A binder for this site must cover a fairly flat patch of strands and loops, where acidic and basic side chains lie among hydrophobic ones and exposed backbone offers hydrogen bonds. Any polar group it buries gives up water and needs a new partner. The target is a translation elongation factor EFTu-like domain-containing protein, and the binder is a nanobody. Every structure here is a computed model, and every gain, loss or tie is an estimate rather than a measurement.

Target sequence: MEEGKLIGKVTHYFGKIGVAVIQLEDTLKVGDTIRIVGGQTDFTQTIESMEIEHKKVQEAKAGESVGVKVIQKVREGYKVYKL

Starting nanobody: QVQLVESGGGLVQAGGSLRLSCAASGSISSFDSMGWYRQAPGKQREVVATSRSGRSPNYADSVKGRFTISRDNDKNTVDLQMNNLKPEDTADYYCRALRTPSEKWFRLYWGQGTQVTVSS

This is the structural model for those sequences.
Amino acid sequence: MEEGKLIGKVTHYFGKIGVAVIQLEDTLKVGDTIRIVGGQTDFTQTIESMEIEHKKVQEAKAGESVGVKVIQKVREGYKVYKL
Amino acid sequence: QVQLVESGGGLVQAGGSLRLSCAASGSISSFDSMGWYRQAPGKQREVVATSRSGRSPNYADSVKGRFTISRDNDKNTVDLQMNNLKPEDTADYYCRALRTPSEKWFRLYWGQGTQVTVSS
Repeated sequence: MEEGKLIGKVTHYFGKIGVAVIQLEDTLKVGDTIRIVGGQTDFTQTIESMEIEHKKVQEAKAGESVGVKVIQKVREGYKVYKL
Repeated sequence: QVQLVESGGGLVQAGGSLRLSCAASGSISSFDSMGWYRQAPGKQREVVATSRSGRSPNYADSVKGRFTISRDNDKNTVDLQMNNLKPEDTADYYCRALRTPSEKWFRLYWGQGTQVTVSS
């Protein structure tokens, strides 16, 4: 059994490149496993890379917006959890 | 404790079908989501299909039209009907279930997996 905590929400999705913009309320690091849920969508993935303002980062903190490549389509308002 | 037990895996020829089943035990009256994931050797575990309570099922693009997820709330099971199987569907398949006791937290449960091998 694993537990996950809400860490933010999707604020934008670039469908052509499969990138979600996530507004964070808690820390996210490369290697973390996240869950994105909204509508009929509910999936888990590991973060392989993240960007802030087109620059790769290893860590993003509460208050920051981060770009993450996602394995399924997402929409604005979807909740993001970290395991 | 919640336990998830998968069954139905095995060896099948390309073009064939298999039906996977996942039975949940323990005090399980309130799963918000159940689903199936798979992991091929050397790859990350990926979502195959999910069934959120009160929502239409969601599928990975690679399985749409071939796989169907279904739940039986009376039996506390979730099944995956896999039709027109391809060698690239070869993987360990895992049942996943989620409880959401609050908006800020969820609990995640995994089964031990069942192997599906699709021969060409």

Numbering runs sequentially along each chain, with no antibody scheme. Mutations are always in the nanobody, and each round is compared with the parent, the best design so far.

Q: Leu108 in CDR3 pairs its backbone with target Glu2 and rests against target Glu2 and Leu83. What does L108S do?

A: The mutant is predicted to bind much better and becomes the parent. Ser108 keeps the backbone pairing and adds a hydrogen bond to target Glu2, although nanobody Arg96 loses its salt bridge to target Asp42. A hydroxyl probably suits the neighbouring carboxylate better than a hydrocarbon does.

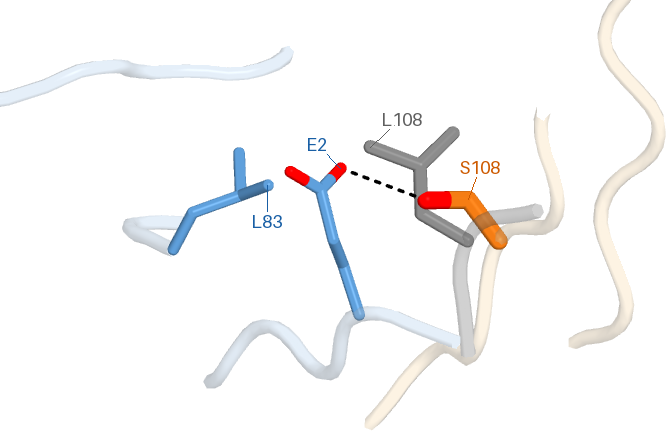
L108S near target Glu2 and Leu83, with the old side chain gray, the new one orange and target residues blue. The close-ups each come from a single predicted structure, whose polar contacts are dashed; the discussion ignores those that don't recur across predictions.

Q: Arg52 in CDR2 lies against target Val37, Gln40 and Asp42 and hydrogen-bonds to the backbone of target Gly39. How does R52Y fare?

A: It is predicted to bind much worse, and no reliable complex emerges. A rigid ring may be unable to follow arginine's path to the target backbone.

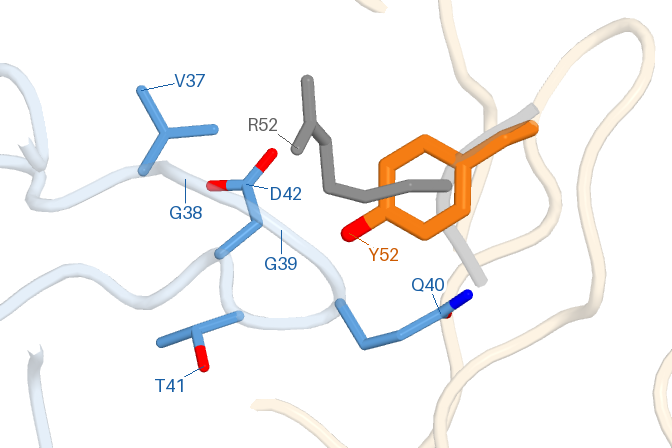
R52Y beside target residues Val37 to Asp42.

Q: What if the same arginine, reaching to target Gly39, is replaced through R52L?

A: Predicted binding is again much worse. Leu52 touches only target Asp42, and nanobody Asn58 loses a hydrogen bond to target Gln40. Leucine seems to lack both the reach and the polar tip needed.

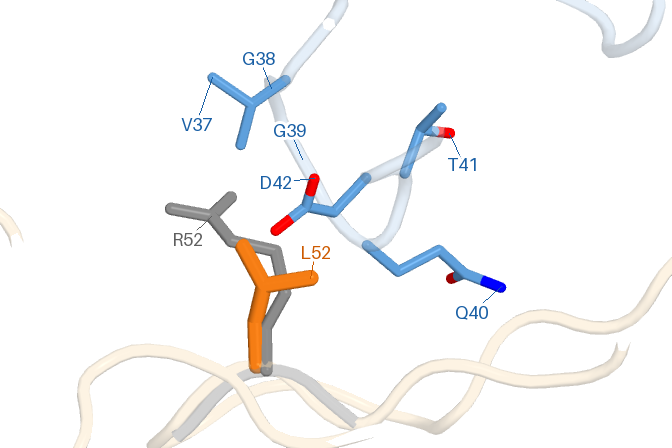
R52L with the target stretch from Val37 to Asp42.

Q: Leu98 in CDR3 leans on target Arg35. What follows from L98I?

A: The mutant is predicted to bind about as well as the parent, which is retained. Ile98 also leans on target Arg35, so the isomers appear interchangeable in this setting.

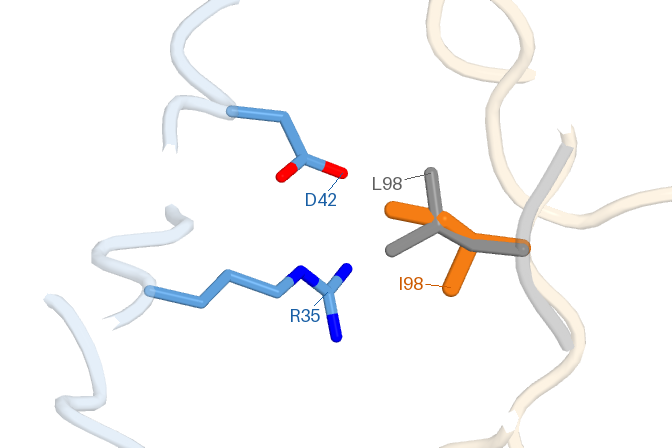
L98I near target Arg35 and Asp42.

Q: Ser108 holds target Glu2 through both backbone and side chain. What is the effect of S108E?

A: This version is predicted to bind much worse. Glu108 gains a hydrogen bond to target Thr44 and contact with target Leu83, but brings a negative charge close to target Glu2, which also loses its bond to nanobody Trp110. Repulsion likely outweighs the gains.

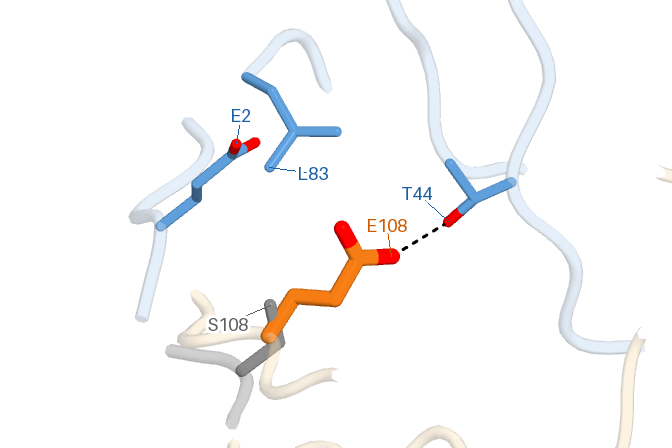
S108E among target Glu2, Thr44 and Leu83.

Q: Arg96 in CDR3 hydrogen-bonds to target Thr44. How does R96V compare?

A: The prediction is for much worse binding. Val96 makes no lasting contact with the target, presumably because it is too short and cannot hydrogen-bond through its side chain.

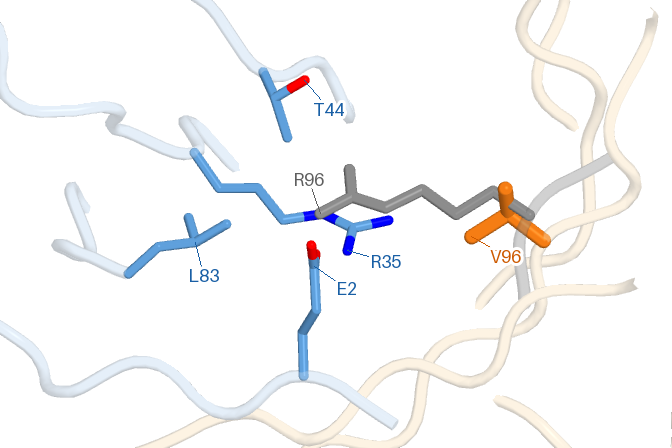
R96V with target Glu2, Arg35, Thr44 and Leu83.

Q: Glu103 in CDR3 forms a salt bridge with target Lys79, and its backbone bonds to target Tyr81. What happens with E103W?

A: The mutant is predicted to bind worse. Trp103 keeps the backbone bond and settles against target Leu6, but that apparently does not repay the lost charge pair.

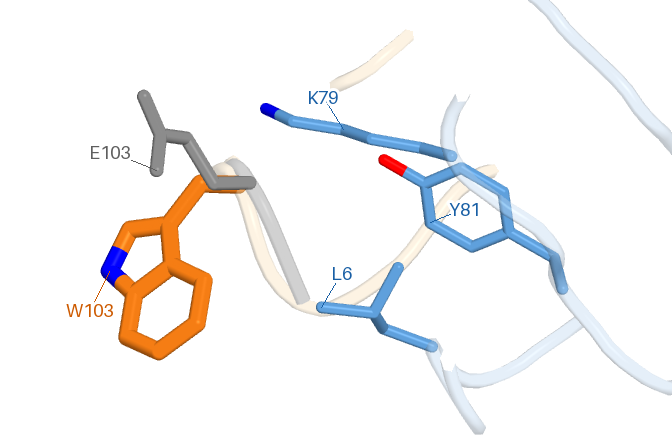
E103W beside target Leu6, Lys79 and Tyr81.

Q: Arg52 bonds to target Gly39, Glu103 pairs with target Lys79, and Trp105 covers target Gly4 and Lys5. What do R52E, E103F and W105D do together?

A: The combination is predicted to bind much worse and yields no dependable pose. Blame cannot be divided, though earlier substitutions at 52 and 103 were each costly alone.

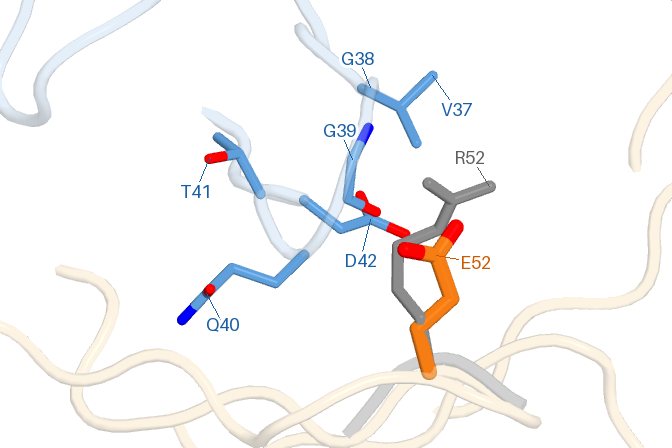
R52E, with the variant overlaid on the parent's pose, beside target Val37 to Asp42.

Q: Arg52 spans target Val37 to Asp42 in the parent. What does the small polar side chain of R52S do?

A: It is predicted to bind much worse. The nanobody takes a different pose, with Ser52 hydrogen-bonding to target His12 and Glu76. This suggests that arginine's long reach helps fix the original orientation.

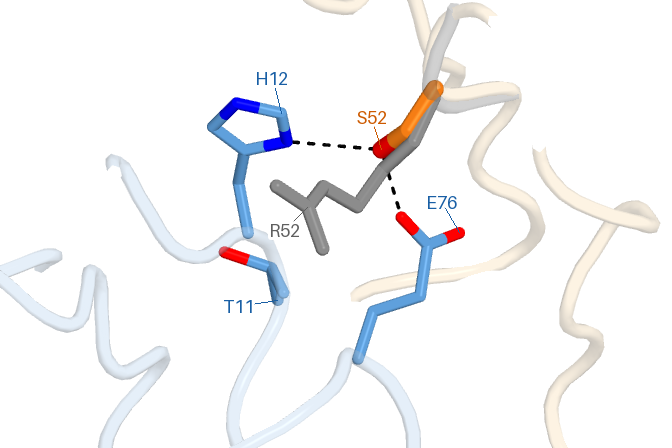
R52S near target Thr11, His12 and Glu76, with the old binder overlaid on the new pose.

Q: Arg107 in CDR3 touches target Met1 and Glu3 and forms a salt bridge with the latter. What about R107N?

A: Binding is predicted to be worse. Asn107 contacts only target Met1, and neighbouring Ser108 loses its side-chain bond to target Glu2. The positive charge probably helps hold this acidic strand.

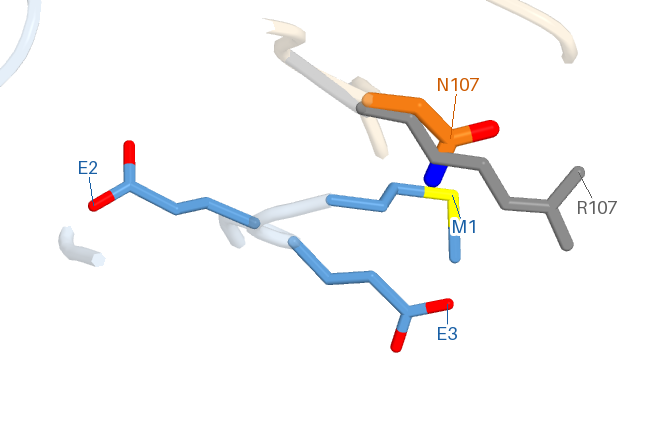
R107N alongside target Met1, Glu2 and Glu3.

Q: Phe106 in CDR3 pairs its backbone with target Gly4 and nestles among target Gly4, Arg35, Tyr81 and Leu83. What comes of F106L?

A: The mutant is predicted to bind much worse, with no trustworthy placement on the target. Hydrophobicity alone seems insufficient, and the broad ring may be needed to fill this hollow.

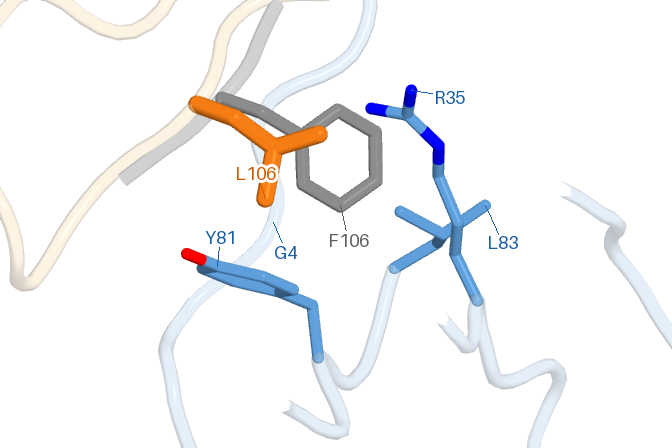
F106L amid target Gly4, Arg35, Tyr81 and Leu83.

Q: Arg55 in CDR2 rests on target Gly39 and Gln40, Pro101 in CDR3 has no persistent contact, and Ser108 bonds to target Glu2. What do R55Y, P101I and S108Q achieve together?

A: This design is predicted to bind better, and all three mutations pass into the new parent. Tyr55 covers the same residues as arginine did, and Ile101 stays free of steady contact. Gln108 keeps the bonds to target Glu2 while reaching target Thr44 and Leu83, much as glutamate did but without the charge. That is a plausible source of the gain, though no mutation is isolated.

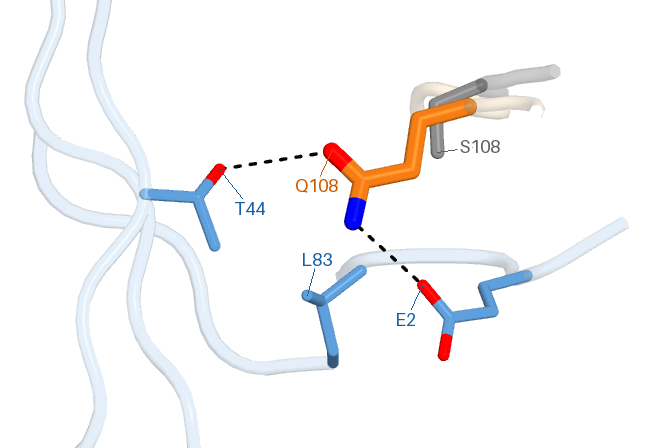
S108Q with target Glu2, Thr44 and Leu83.

Q: Gln108 now hydrogen-bonds to target Glu2 and Thr44 and touches target Leu83. How does Q108H do?

A: It is predicted to bind worse. His108 keeps the backbone pairing and lies against target Glu2 and Leu83, but makes no side-chain hydrogen bonds, while nanobody Thr50 loses hold of target Asp42. The ring probably cannot aim its polar atoms as the flexible amide can.

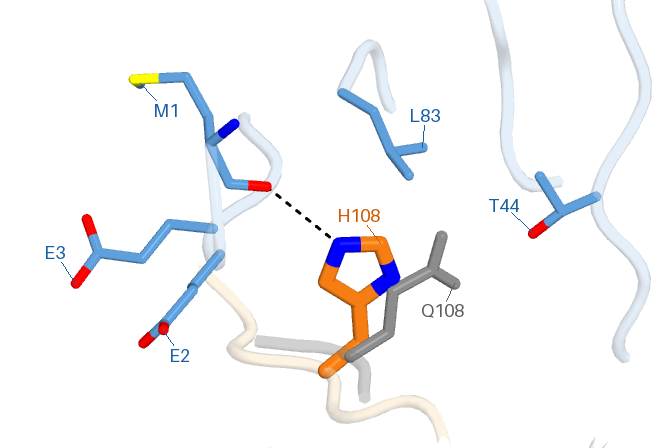
Q108H near target Met1, Glu2, Glu3, Thr44 and Leu83.

Q: Tyr59 in CDR2 only grazes target Gln72, Lys104 in CDR3 touches target Leu6 and pairs with its backbone, and Trp105 covers target Gly4 and Lys5. What results from Y59Q, K104E and W105D?

A: Much worse binding is predicted, and the model finds no convincing pose. Adding acids near the target's glutamate-rich N-terminus may hurt, as may losing the tryptophan, but the effects cannot be separated.

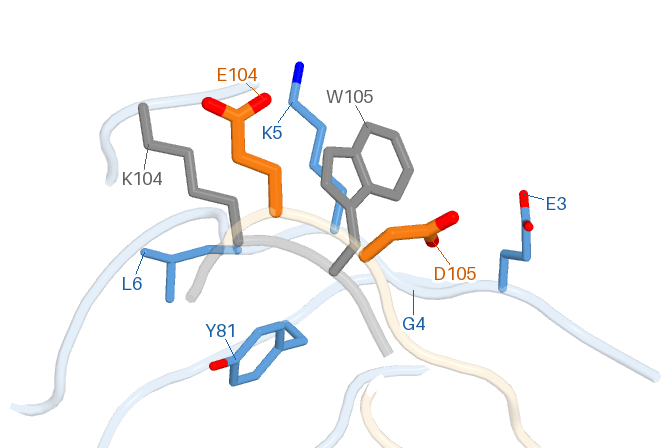
W105D and K104E, with the variant overlaid on the parent's pose, beside target Glu3 to Leu6 and Tyr81.

Q: Lys104 meets target Leu6 through backbone pairing and packing. What does K104Y do alone?

A: The mutant is predicted to bind much worse. Tyr104 keeps both interactions, so local contacts do not explain the drop. Elsewhere, nanobody Ser33 and Thr50 lose their hydrogen bonds to target Asp42, which may reflect a shift across the interface.

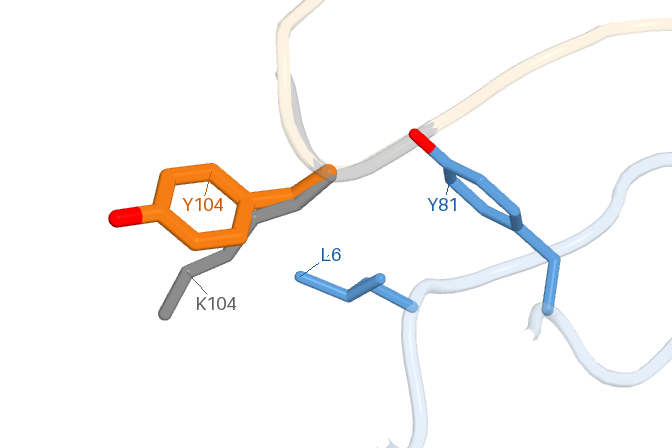
K104Y next to target Leu6 and Tyr81.

Q: Lys104, Phe106 and Arg107 engage target Leu6, the hollow by target Gly4, and target Glu3, respectively. What is the result of K104N, F106S and R107D?

A: Together they are predicted to bind much worse, leaving no credible complex. The set removes the aromatic ring and puts an acid where arginine met target Glu3. Either could contribute, as could the loss of lysine.

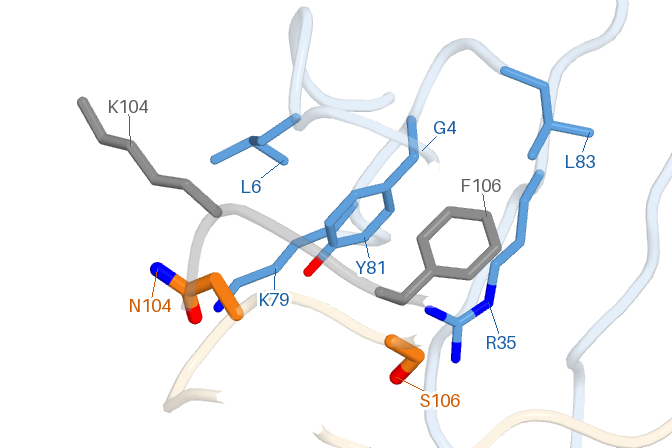
F106S and K104N, with the variant overlaid on the parent's pose, near target Gly4, Leu6, Arg35, Lys79, Tyr81 and Leu83.

Q: Leu98 still leans on target Arg35. What does L98I do in the parent carrying Tyr55, Ile101 and Gln108?

A: Here it is predicted to bind better, and it joins the parent. Ile98 touches the same arginine, but nanobody Ser33 and Arg96 engage target Asp42 more fully, and Glu103 regains its salt bridge to target Lys79. Since this swap was neutral earlier, the benefit seems indirect and dependent on the surrounding sequence.

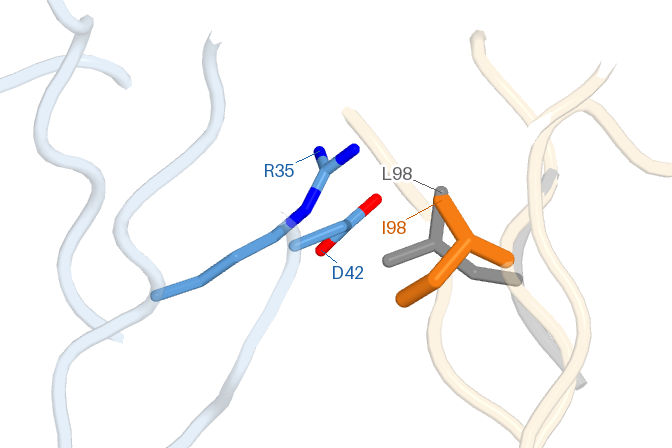
L98I with target Arg35 and Asp42.

Q: Arg96 bonds to target Asp42 and Thr44 and touches target Phe43, Trp105 covers target Gly4 and Lys5, and Phe106 fills the adjacent hollow. How do R96K, W105R and F106L fare?

A: The trio is predicted to bind much worse. Lys96 keeps only the bond to target Thr44, Arg105 loses target Gly4, and Leu106 no longer reaches target Leu83. These losses probably add up, although F106L was already damaging alone in an earlier parent.

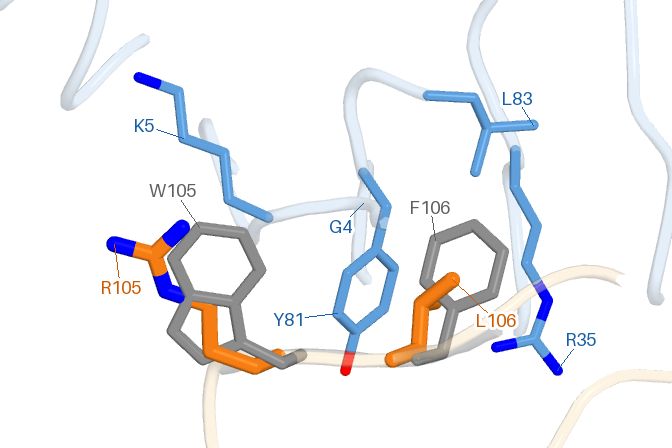
F106L and W105R among target Gly4, Lys5, Arg35, Tyr81 and Leu83.

The best design overall carries R55Y, L98I, P101I and L108Q relative to the start. It is predicted to bind much better than the starting nanobody, with a confidently modelled interface.

Final nanobody: QVQLVESGGGLVQAGGSLRLSCAASGSISSFDSMGWYRQAPGKQREVVATSRSGYSPNYADSVKGRFTISRDNDKNTVDLQMNNLKPEDTADYYCRAIRTISEKWFRQYWGQGTQVTVSS

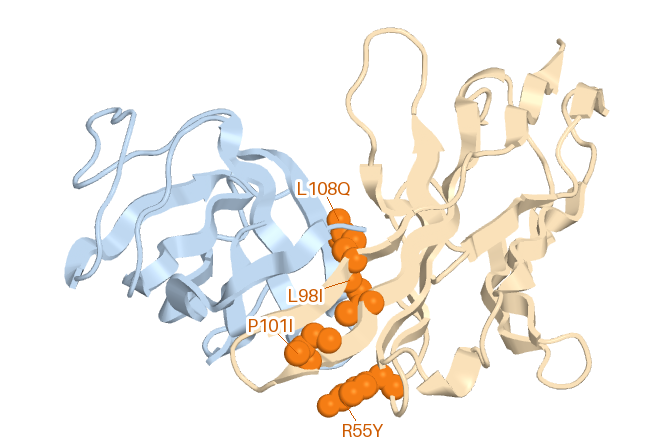
The whole final complex, with the target pale blue, the binder pale orange and side chains that differ from the start as orange spheres.

The predictions favor a CDR3 that pairs its backbone with target Glu2, Gly4 and Leu6. Along it, they prefer phenylalanine at 106 for the hollow, arginine at 107 for target Glu3, glutamate at 103 for target Lys79, and a neutral hydrogen-bonding side chain at 108, such as glutamine or serine, for target Glu2. Lysine at 104 is worth keeping for less clear reasons, while Trp105 was only ever replaced alongside other changes.

Across the target's Val37 to Thr44 stretch, the models favor long hydrogen-bonding arginines at nanobody positions 52 and 96, with Ser33 and Thr50 holding target Asp42. A branched hydrophobic residue at 98 suits target Arg35. They disfavor an acid beside target Glu2, a smaller side chain at 106, and giving up those arginines or the salt bridges for nonpolar packing.